# Tuning an antibody Fv against a bacteriophage protein

The starting design is an antibody Fv that sits on a patch of strands and loops in its target, a bacteriophage protein from Pseudomonadota (the sequence may cover only one domain). Every structure and every verdict on binding here comes from computational prediction, not from measurement.

Target sequence: MSKQLVVDGDNLLFEPLFDNRQVTILGPATIRGSGHAQIQGKKIAIIGDEKKVQLQAQYTTLSHPVPGMGMVTIAQLDASQQANFCRSPATVIVVGQQFIARFTPTQPANNPSSGPDVTTPSMGKGRFIASQYVVSAG

Starting design: VH: EVQLVQSGAEVKKPGESLKISCKGSGYFSTIRYIGWVRQMPGKGLEWMGIIYLGDSGTRYSPSFQGQVTISADKSITTAYLQWSSLKASDTAMYYCARIPFGDSDSYWGQGTLVTVSS VL: DIVMTQTPLSSPVTLGQPASISCRSSQSLQLQPYLNGLSWLQQRPGQPPRLLIYDASTRDSGVPDRFSGSGAGTDFTLKISRVEAEDVGVYYCMQLLNLTVTFGGGTKVEIK

The two are predicted to dock like this:
């Protein structure tokens, strides 16, 4: 399990399946760090920074081949992603395992024969990709 | 650990119906999707189609659309592959699988040999 | 549909020598930055397929480090650095875009 600290600009990687939906993120997926401490000139990520991640995405389902649109967010960090003994000023985020992601449709995918998908959110998983291995927590 | 366990080998005659099964350990929400793969004797792997266990949404490969029916019973975490009228050309090994869609969660059933002969 | 072209069809190899298998897709398999929807499967004689590599280059748990995957976009390679007797079998690349799966034609690795 990786204990590397997450820093400003680190990439996010999402599993493409959010329940019944295959989600394709449009553009770069990164987190902004707002911690007081820095590693190699980049602010560390702290609890709260994950809540600012909002990514536009397209999607389909097995039954709705005409693509829809929506937003990917981070719903909840895993306990392994929180360095409980490290603060700057809030709890520091480490790579850890996988976080829970959420996809919320804004424009439902469609099927010409049977109509549009529902707009309820669906759940997925993602992880941080560390850009540095110099500093770790725990 | 997730496992996919398939029903046993079948010996059938042309024109008979058949329904084979693929049971996953654990909850349907953990497995989510099951796909079916055909392997004809001495040949490579062929994708047949996929089902989402949660809502039974399906998608078939064009080569198999209308040729088979894929279905599921989420209460017992089971997917099915069904023929209404078997042909000799349906003789093959059939695998069910959880395919890794951007993750490491890949599980393959042991295979079900279907033999169709007069 | 995405076409997967796998070469060679057969790779007879002397024990201890390397093997290299190529897979080319008719369109990019990039699902996200840093994520490609390409996996490599091994099928030993008489066995179901087994995952070796996912996301183009990540080894599955328990896969020996003599197996390595590389490539991105449309061109992918599986390498076996030193072929062992247990590596005999058929290897498939597999793409999974838009909830659709396509296999390569397979490469038979055998000891000569």
């Amino acid at each position: 399990m990786s204990k590397q600290l997450v820093v400003d600009g680190d990439n996010l990687l999402f599993e493409p399946l959010f329940d019944n939906r295959q989600v394709t993120i449009l553009g770069p997926a990164t987190i902004r760090g707002s911690g007081h401490a820095q590693i190699q000139g980049k602010k560390i990520a702290i609890i709260g920074d994950e809540k600012k991640v909002q990514l536009q995405a397209q999607y389909t389902t097995l039954s709705h081949p005409v693509p829809g649109m929506g937003m990917v967010t981070i719903a909840q960090l895993d306990a392994s992603q929180q360095a409980n003994f490290c603060r700057s000023p809030a709890t520091v985020i480490v790579v850890g395992q996988q976080f829970i992601a959420r996809f919320t449709p804004t424009q439902p995918a469609n099927n010409p024969s049977s109509g549009p998908d529902v707009t309820t959110p669906s759940m997925g998983k993602g992880r941080f990709i560390a850009s540095q291995y110099v500093v770790s927590a725990g | 650990e997730v496992q996919l366990v398939q029903s046993g080998a079948e010996v059938k005659k042309p024109g008979e119906s058949l329904k084979i099964s693929c049971k996953g350990s654990g909850y349907f929400s953990t497995i989510r999707y099951i796909g079916w793969v055909r392997q004809m004797p001495g040949k490579g792997l062929e994708w047949m189609g996929i089902i989402y266990l949660g809502d039974s949404g399906t998608r078939y490969s064009p080569s198999f659309q209308g040729q088979v029916t894929i279905s599921a019973d989420k209460s017992i975490t089971t997917a099915y592959l069904q023929w209404s009228s078997l042909k000799a050309s349906d003789t093959a090994m059939y695998y069910c699988a959880r395919i890794p869609f951007g993750d490491s969660d890949s599980y393959w059933g042991q295979g079900t040999l279907v033999t169709v002969s007069s | 549909d995405i076409v997967m072209t796998q070469t060679p069809l057969s790779s007879p190899v002397t024990l201890g020598q390397p093997a290299s298998i190529s897979c080319r897709s008719s369109q990019s398999l990039q699902l996200q930055p840093y994520l490609n929807g390409l996996s490599w499967l091994q099928q030993r004689p008489g066995q179901p397929p087994r995952l070796l590599i996912y996301d183009a280059s990540t080894r599955d748990s328990g896969v020996p480090d003599r197996f390595s995957g590389s490539g991105a976009g449309t061109d992918f390679t599986l390498k076996i650095s030193r072929v062992e007797a247990e590596d005999v079998g058929v290897y498939y690349c597999m793409q999974l875009l838009n909830l659709t799966v396509t296999f390569g034609g397979g490469t038979k690795v055998e000891i000569k």

Residues are numbered sequentially along each chain, not by an antibody numbering scheme.

Heavy Tyr33 lies against target Leu17, Asn20 and Leu62 and hydrogen-bonds to the backbone of Asp19 and Asn20, two residues that heavy Tyr52 also touches. Heavy Ile50 and Arg59 meet target Leu62, with the arginine bonding to the backbone there and at Thr61. Heavy Phe101 rests on target Leu17, while heavy Asp103 sits near the like charge of target Glu15.

In the light chain, Leu31, Gln32, Tyr34 and Leu35 contact target Pro16, Phe14, Asn11 and Leu13, respectively. Light Leu99 touches target Leu17, Gln22, Thr61 and Leu62, and the backbones of light Asn98 and Leu99 hydrogen-bond to that glutamine.

Each mutant is built on the best design so far, called the template, and compared with it.

## Light p.Asn98Thr

With light p.Asn98Thr, the mutant scores above the starting design. This CDR-L3 asparagine bonds through its backbone to target Gln22, whereas threonine only grazes that residue. Light Leu99 also lets go of Gln22, and the backbone of light Leu97 bonds to it instead. The branched threonine may favor a different loop shape, though the contacts alone do not explain the gain. This mutant becomes the template.

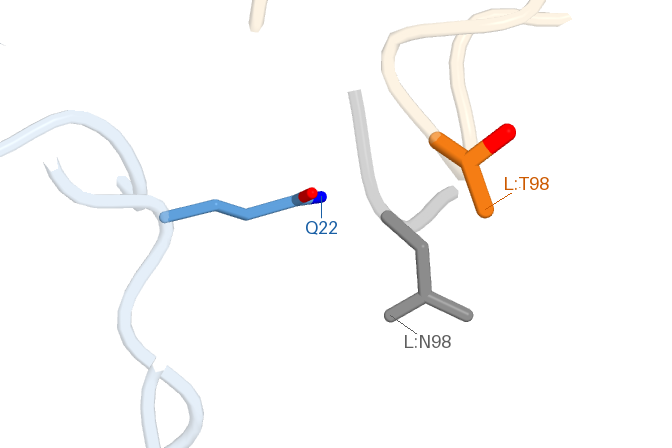
Light p.Asn98Thr beside target Gln22, with the old side chain gray, the new one orange and the target blue. These views use one predicted model apiece and draw its polar contacts as dashes; a bond that most other predictions lack is treated as absent in the text.

## Light p.Leu35Val

Predicted affinity decreases with light p.Leu35Val. Both side chains reach from CDR-L1 to target Leu13, but neighboring light Tyr34 loses its contact with target Ile129. The shorter valine may keep its own contact at the cost of shifting the loop. Leucine stays.

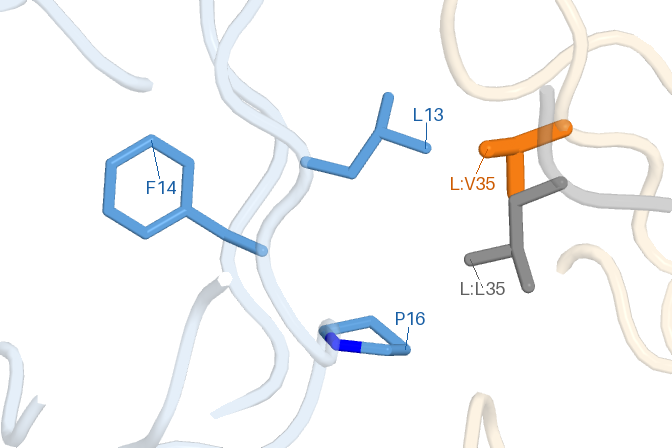
Light p.Leu35Val with target Leu13, Phe14 and Pro16.

## Light p.Leu99Tyr

Light p.Leu99Tyr ranks lower than the template. In the template, this CDR-L3 leucine lies against target Leu17 and Leu62. Tyrosine keeps Leu62, adds Gln22 and Thr61, and hydrogen-bonds to the Gln22 backbone, but leaves Leu17. A new polar bond apparently does not repay the lost hydrophobic contact, and the change is dropped.

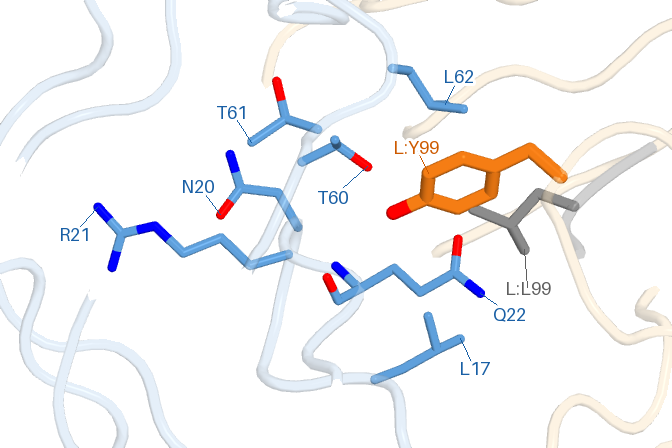
Light p.Leu99Tyr among target residues including Leu17, Gln22, Thr61 and Leu62.

## Heavy p.Asp55Asn

The heavy p.Asp55Asn mutant comes out behind in the prediction. Either residue at this CDR-H2 position merely brushes target Asn20. The change removes a negative charge while preserving size, but no altered contact accounts for the result. The template keeps aspartate.

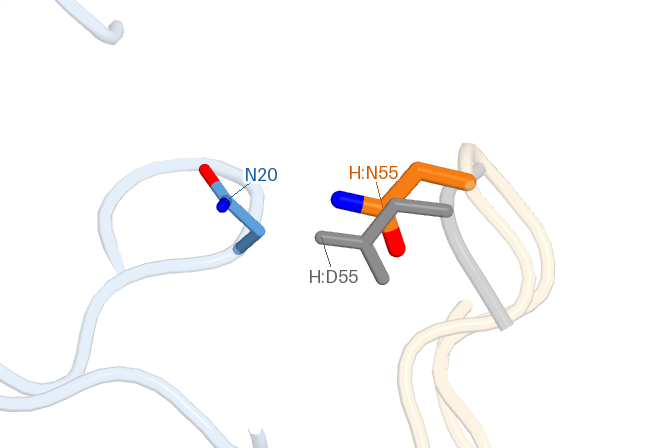
Heavy p.Asp55Asn next to target Asn20.

## Light p.Gln32Ile

Light p.Gln32Ile scores far below the template. This CDR-L1 glutamine lies along target Leu13 and Phe14 and hydrogen-bonds to the Phe14 backbone. Isoleucine retains only the Leu13 contact, and light Leu35 loses its own hold on Leu13. A hydrocarbon side chain cannot bond to a strand's backbone, so the change probably removes an anchor for the loop. It is discarded.

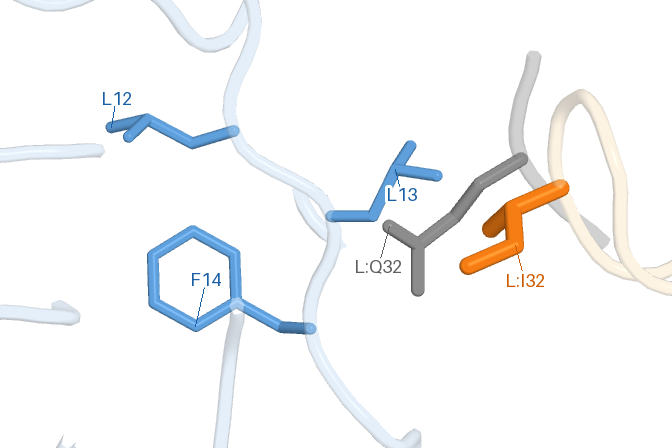
Light p.Gln32Ile with target Leu12, Leu13 and Phe14.

## Light p.Leu99Phe

Predicted affinity increases with light p.Leu99Phe. Phenylalanine preserves the leucine's contacts with target Leu17 and Leu62 and extends to Gln22. Heavy Arg59 also regains the bond to the target Leu62 backbone seen in the starting design.

Tyrosine differs only by a hydroxyl, yet gives up Leu17. The comparison suggests that a ring helps when it stays against both target leucines, and that a polar tip draws it elsewhere. This mutant, which also carries light Thr98, is the new template.

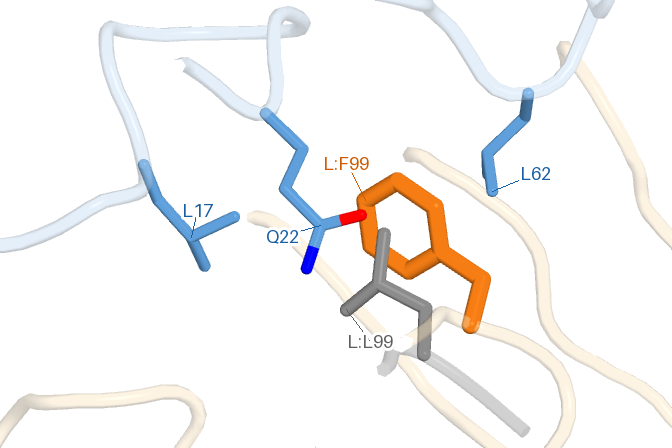
Light p.Leu99Phe with target Leu17, Gln22 and Leu62.

## Heavy p.Asp103Thr

Heavy p.Asp103Thr is inferior to the new template by the score. The CDR-H3 aspartate touches target Glu15, so removing its charge might be expected to ease repulsion. Threonine, however, hardly reaches Glu15. Heavy Arg32 gains a salt bridge with target Asp19, and light Phe99 gains contact with target Thr61, but these seemingly do not offset the lost packing. Aspartate is retained.

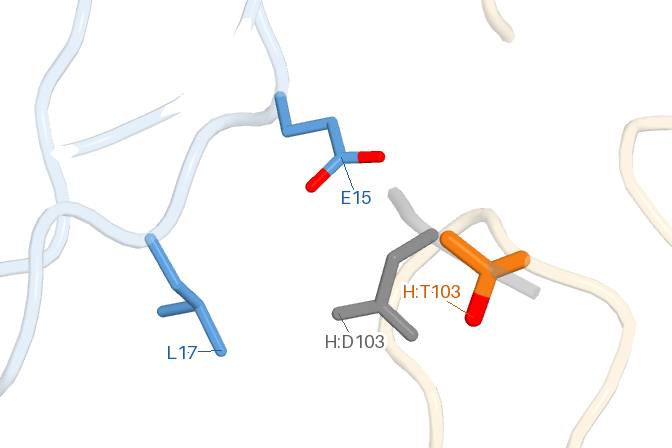
Heavy p.Asp103Thr near target Glu15 and Leu17.

## Heavy p.Asp103Ser

The heavy p.Asp103Ser mutant ranks lower than the template. Serine, like threonine, makes only glancing contact with target Glu15, and the same gains appear at heavy Arg32 and light Phe99. Since serine is unbranched, threonine's branching is unlikely to be the whole problem. The template is unchanged.

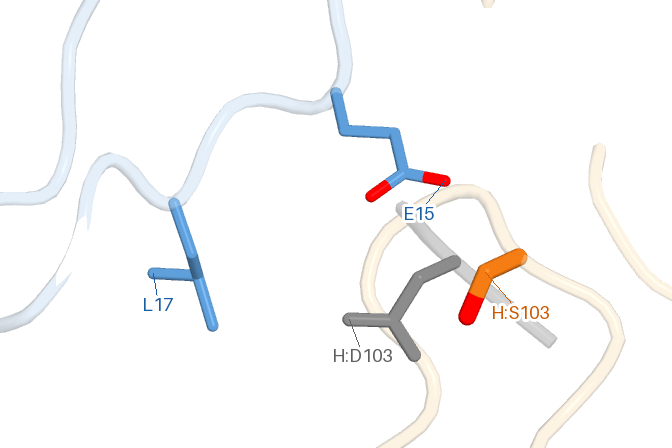
Heavy p.Asp103Ser near target Glu15 and Leu17.

## Heavy p.Gly57Val

Heavy p.Gly57Val comes out far behind in the prediction. The CDR-H2 glycine scarcely meets target Leu62 and Ser63, while valine presses against both, and light Phe99 picks up target Thr61. These added contacts do not explain the drop. Glycine allows backbone angles that valine tolerates poorly, so loop strain is a possible cause. Glycine remains.

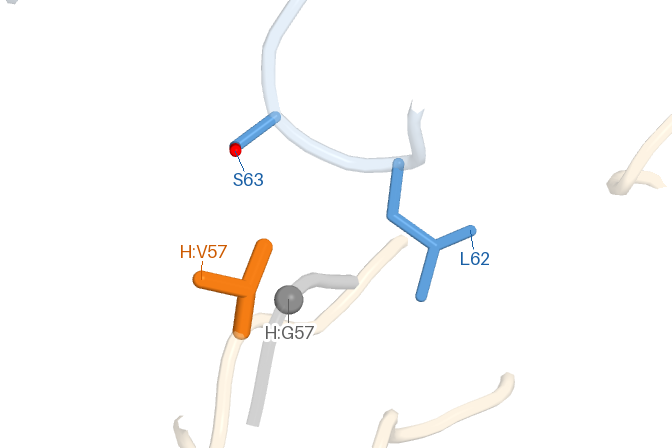
Heavy p.Gly57Val beside target Leu62 and Ser63.

## Heavy p.Asp103Arg

With heavy p.Asp103Arg, the design scores below the template. Arginine could in principle pair with target Glu15, which the aspartate touches, but it finds no stable partner on the target. Heavy Pro100 replaces heavy Phe101 against target Leu17, and light Leu35 loses target Pro16, although the gains at heavy Arg32 and light Phe99 recur. All three replacements give up packing against Glu15, which may matter more than charge. Arginine is not adopted.

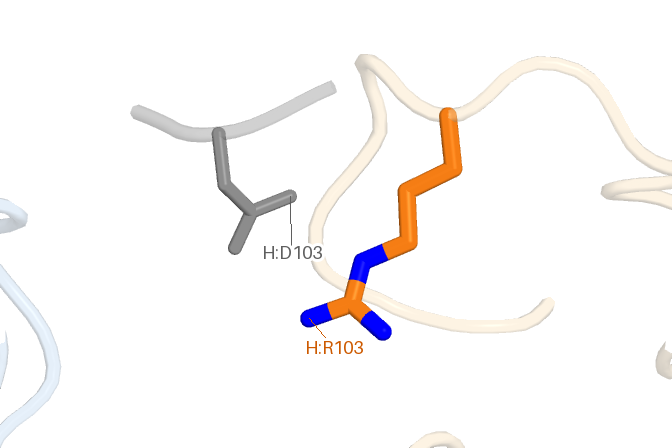
Heavy p.Asp103Arg, with the old binder laid onto the new pose and no target residue close enough to draw.

## Heavy p.Phe101Leu

Predicted affinity decreases under heavy p.Phe101Leu. Both residues contact target Leu17 from CDR-H3, and light Phe99 adds target Thr61, so no lost contact explains the result. The broader ring may simply cover Leu17 better. Phenylalanine stays.

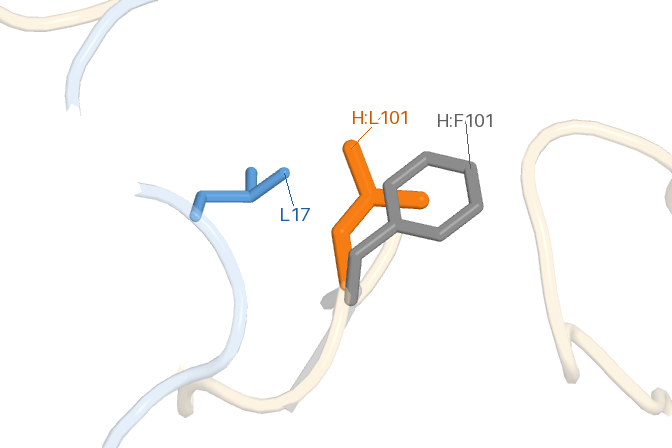
Heavy p.Phe101Leu against target Leu17.

## Light p.Gln32Trp

Light p.Gln32Trp is far inferior by the score. Tryptophan forfeits the glutamine's packing and backbone bond at target Phe14 and only skims Leu13, Pro28 and Ala29. Light Tyr34 also parts from target Asn11 and Ile129, and heavy Asp103 no longer rests on Glu15. The bulky ring probably displaces the loop. As with isoleucine, loss of the Phe14 bond accompanies a large drop, and glutamine is kept.

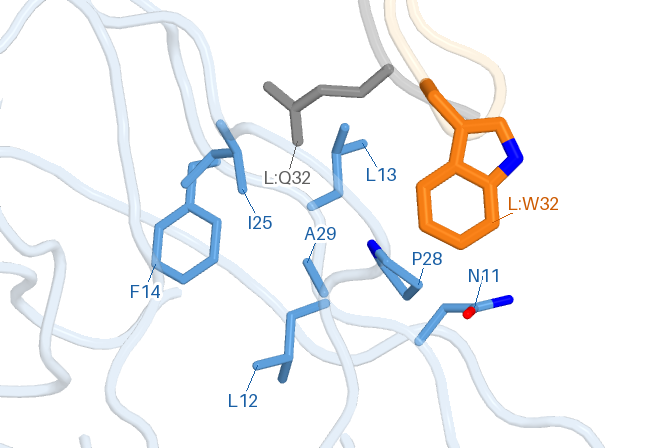
Light p.Gln32Trp among target residues including Leu13, Phe14, Pro28 and Ala29.

## Heavy p.Ile51Trp

The heavy p.Ile51Trp mutant ranks far lower than the template. The CDR-H2 isoleucine has only marginal contact with target Leu62, and the mutant cannot be placed reliably, so its contacts are unknown. Tryptophan might disturb the support for heavy Ile50 and Tyr52 on either side, but that is conjecture. The change is set aside.

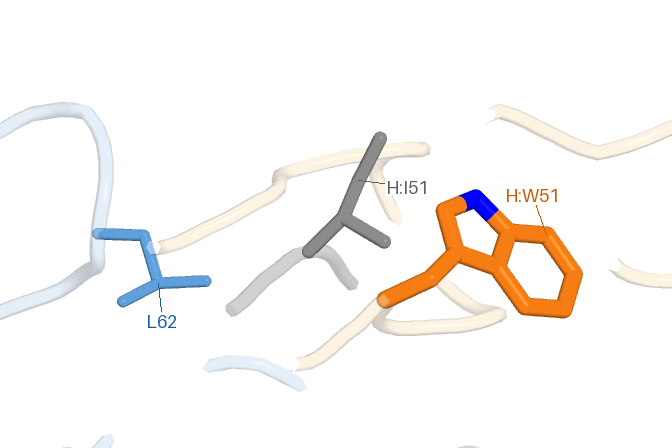
Heavy p.Ile51Trp with target Leu62.

## Light p.Leu35Arg

Light p.Leu35Arg comes out behind in the prediction. In the current template, leucine touches target Leu13 and Pro16. Arginine keeps Leu13 but trades Pro16 for a hydrogen bond to the Phe14 backbone. Light Tyr34 gains a bond to target Asn11 but loses Ile129, light Phe99 adds Thr61, and heavy Asp103 loses its packing on Glu15. Valine also costs the Ile129 contact, hinting that leucine helps position its neighbor. The template stands.

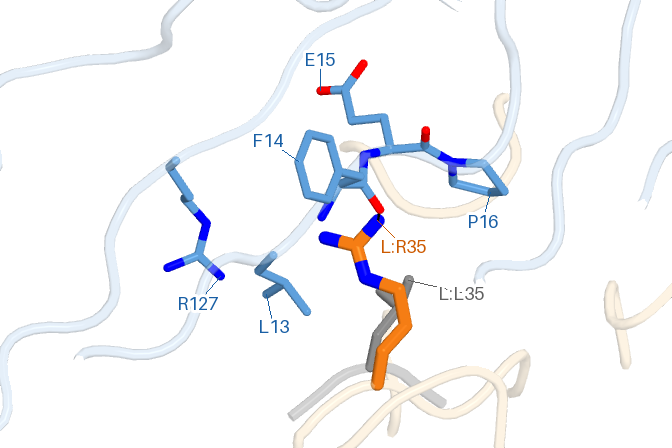
Light p.Leu35Arg with target Leu13, Phe14, Glu15, Pro16 and Arg127.

## Light p.Asn98Thr + p.Leu99Phe

The best design overall carries light p.Asn98Thr + p.Leu99Phe, both in CDR-L3. It scores far above the starting design, and its interface is predicted with confidence.

Final design: VH: EVQLVQSGAEVKKPGESLKISCKGSGYFSTIRYIGWVRQMPGKGLEWMGIIYLGDSGTRYSPSFQGQVTISADKSITTAYLQWSSLKASDTAMYYCARIPFGDSDSYWGQGTLVTVSS VL: DIVMTQTPLSSPVTLGQPASISCRSSQSLQLQPYLNGLSWLQQRPGQPPRLLIYDASTRDSGVPDRFSGSGAGTDFTLKISRVEAEDVGVYYCMQLLTFTVTFGGGTKVEIK

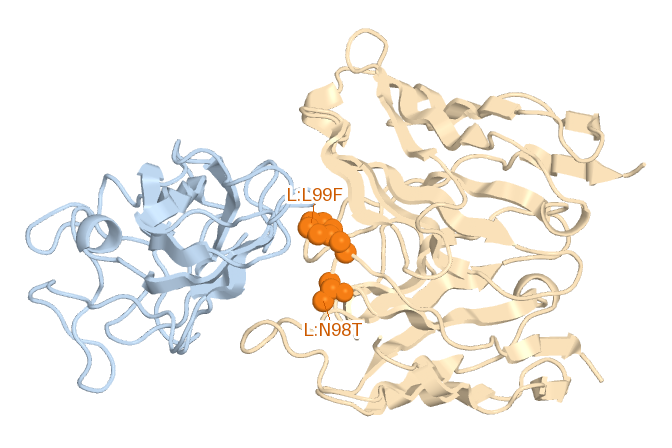
The whole final complex, with the target pale blue, the binder pale orange and the side chains that differ from the start as orange spheres.

## What this target wants from a binder

The predictions favor hydrophobic cover for target Leu17 and Leu62. Phenylalanine is preferred over leucine or tyrosine at light 99, and over leucine at heavy 101. Heavy Tyr33, Ile50, Tyr52 and Arg59 supply further packing or backbone hydrogen bonds around this patch, although no mutant tests them. Near target Gln22, threonine is favored over asparagine at light 98, perhaps for loop shape.

Along target Asn11 to Pro16, the predictions favor glutamine at light 32, bonded to the Phe14 backbone, and leucine at light 35 beside Tyr34. Aspartate remains the preferred residue at heavy 103, despite nearby target Glu15, and at heavy 55.

The changes most strongly disfavored are hydrophobic replacements for light Gln32 and added bulk at heavy Ile51 or Gly57. Extra hydrogen bonds or salt bridges are no guarantee of higher predicted affinity here, particularly when existing packing is lost along the way.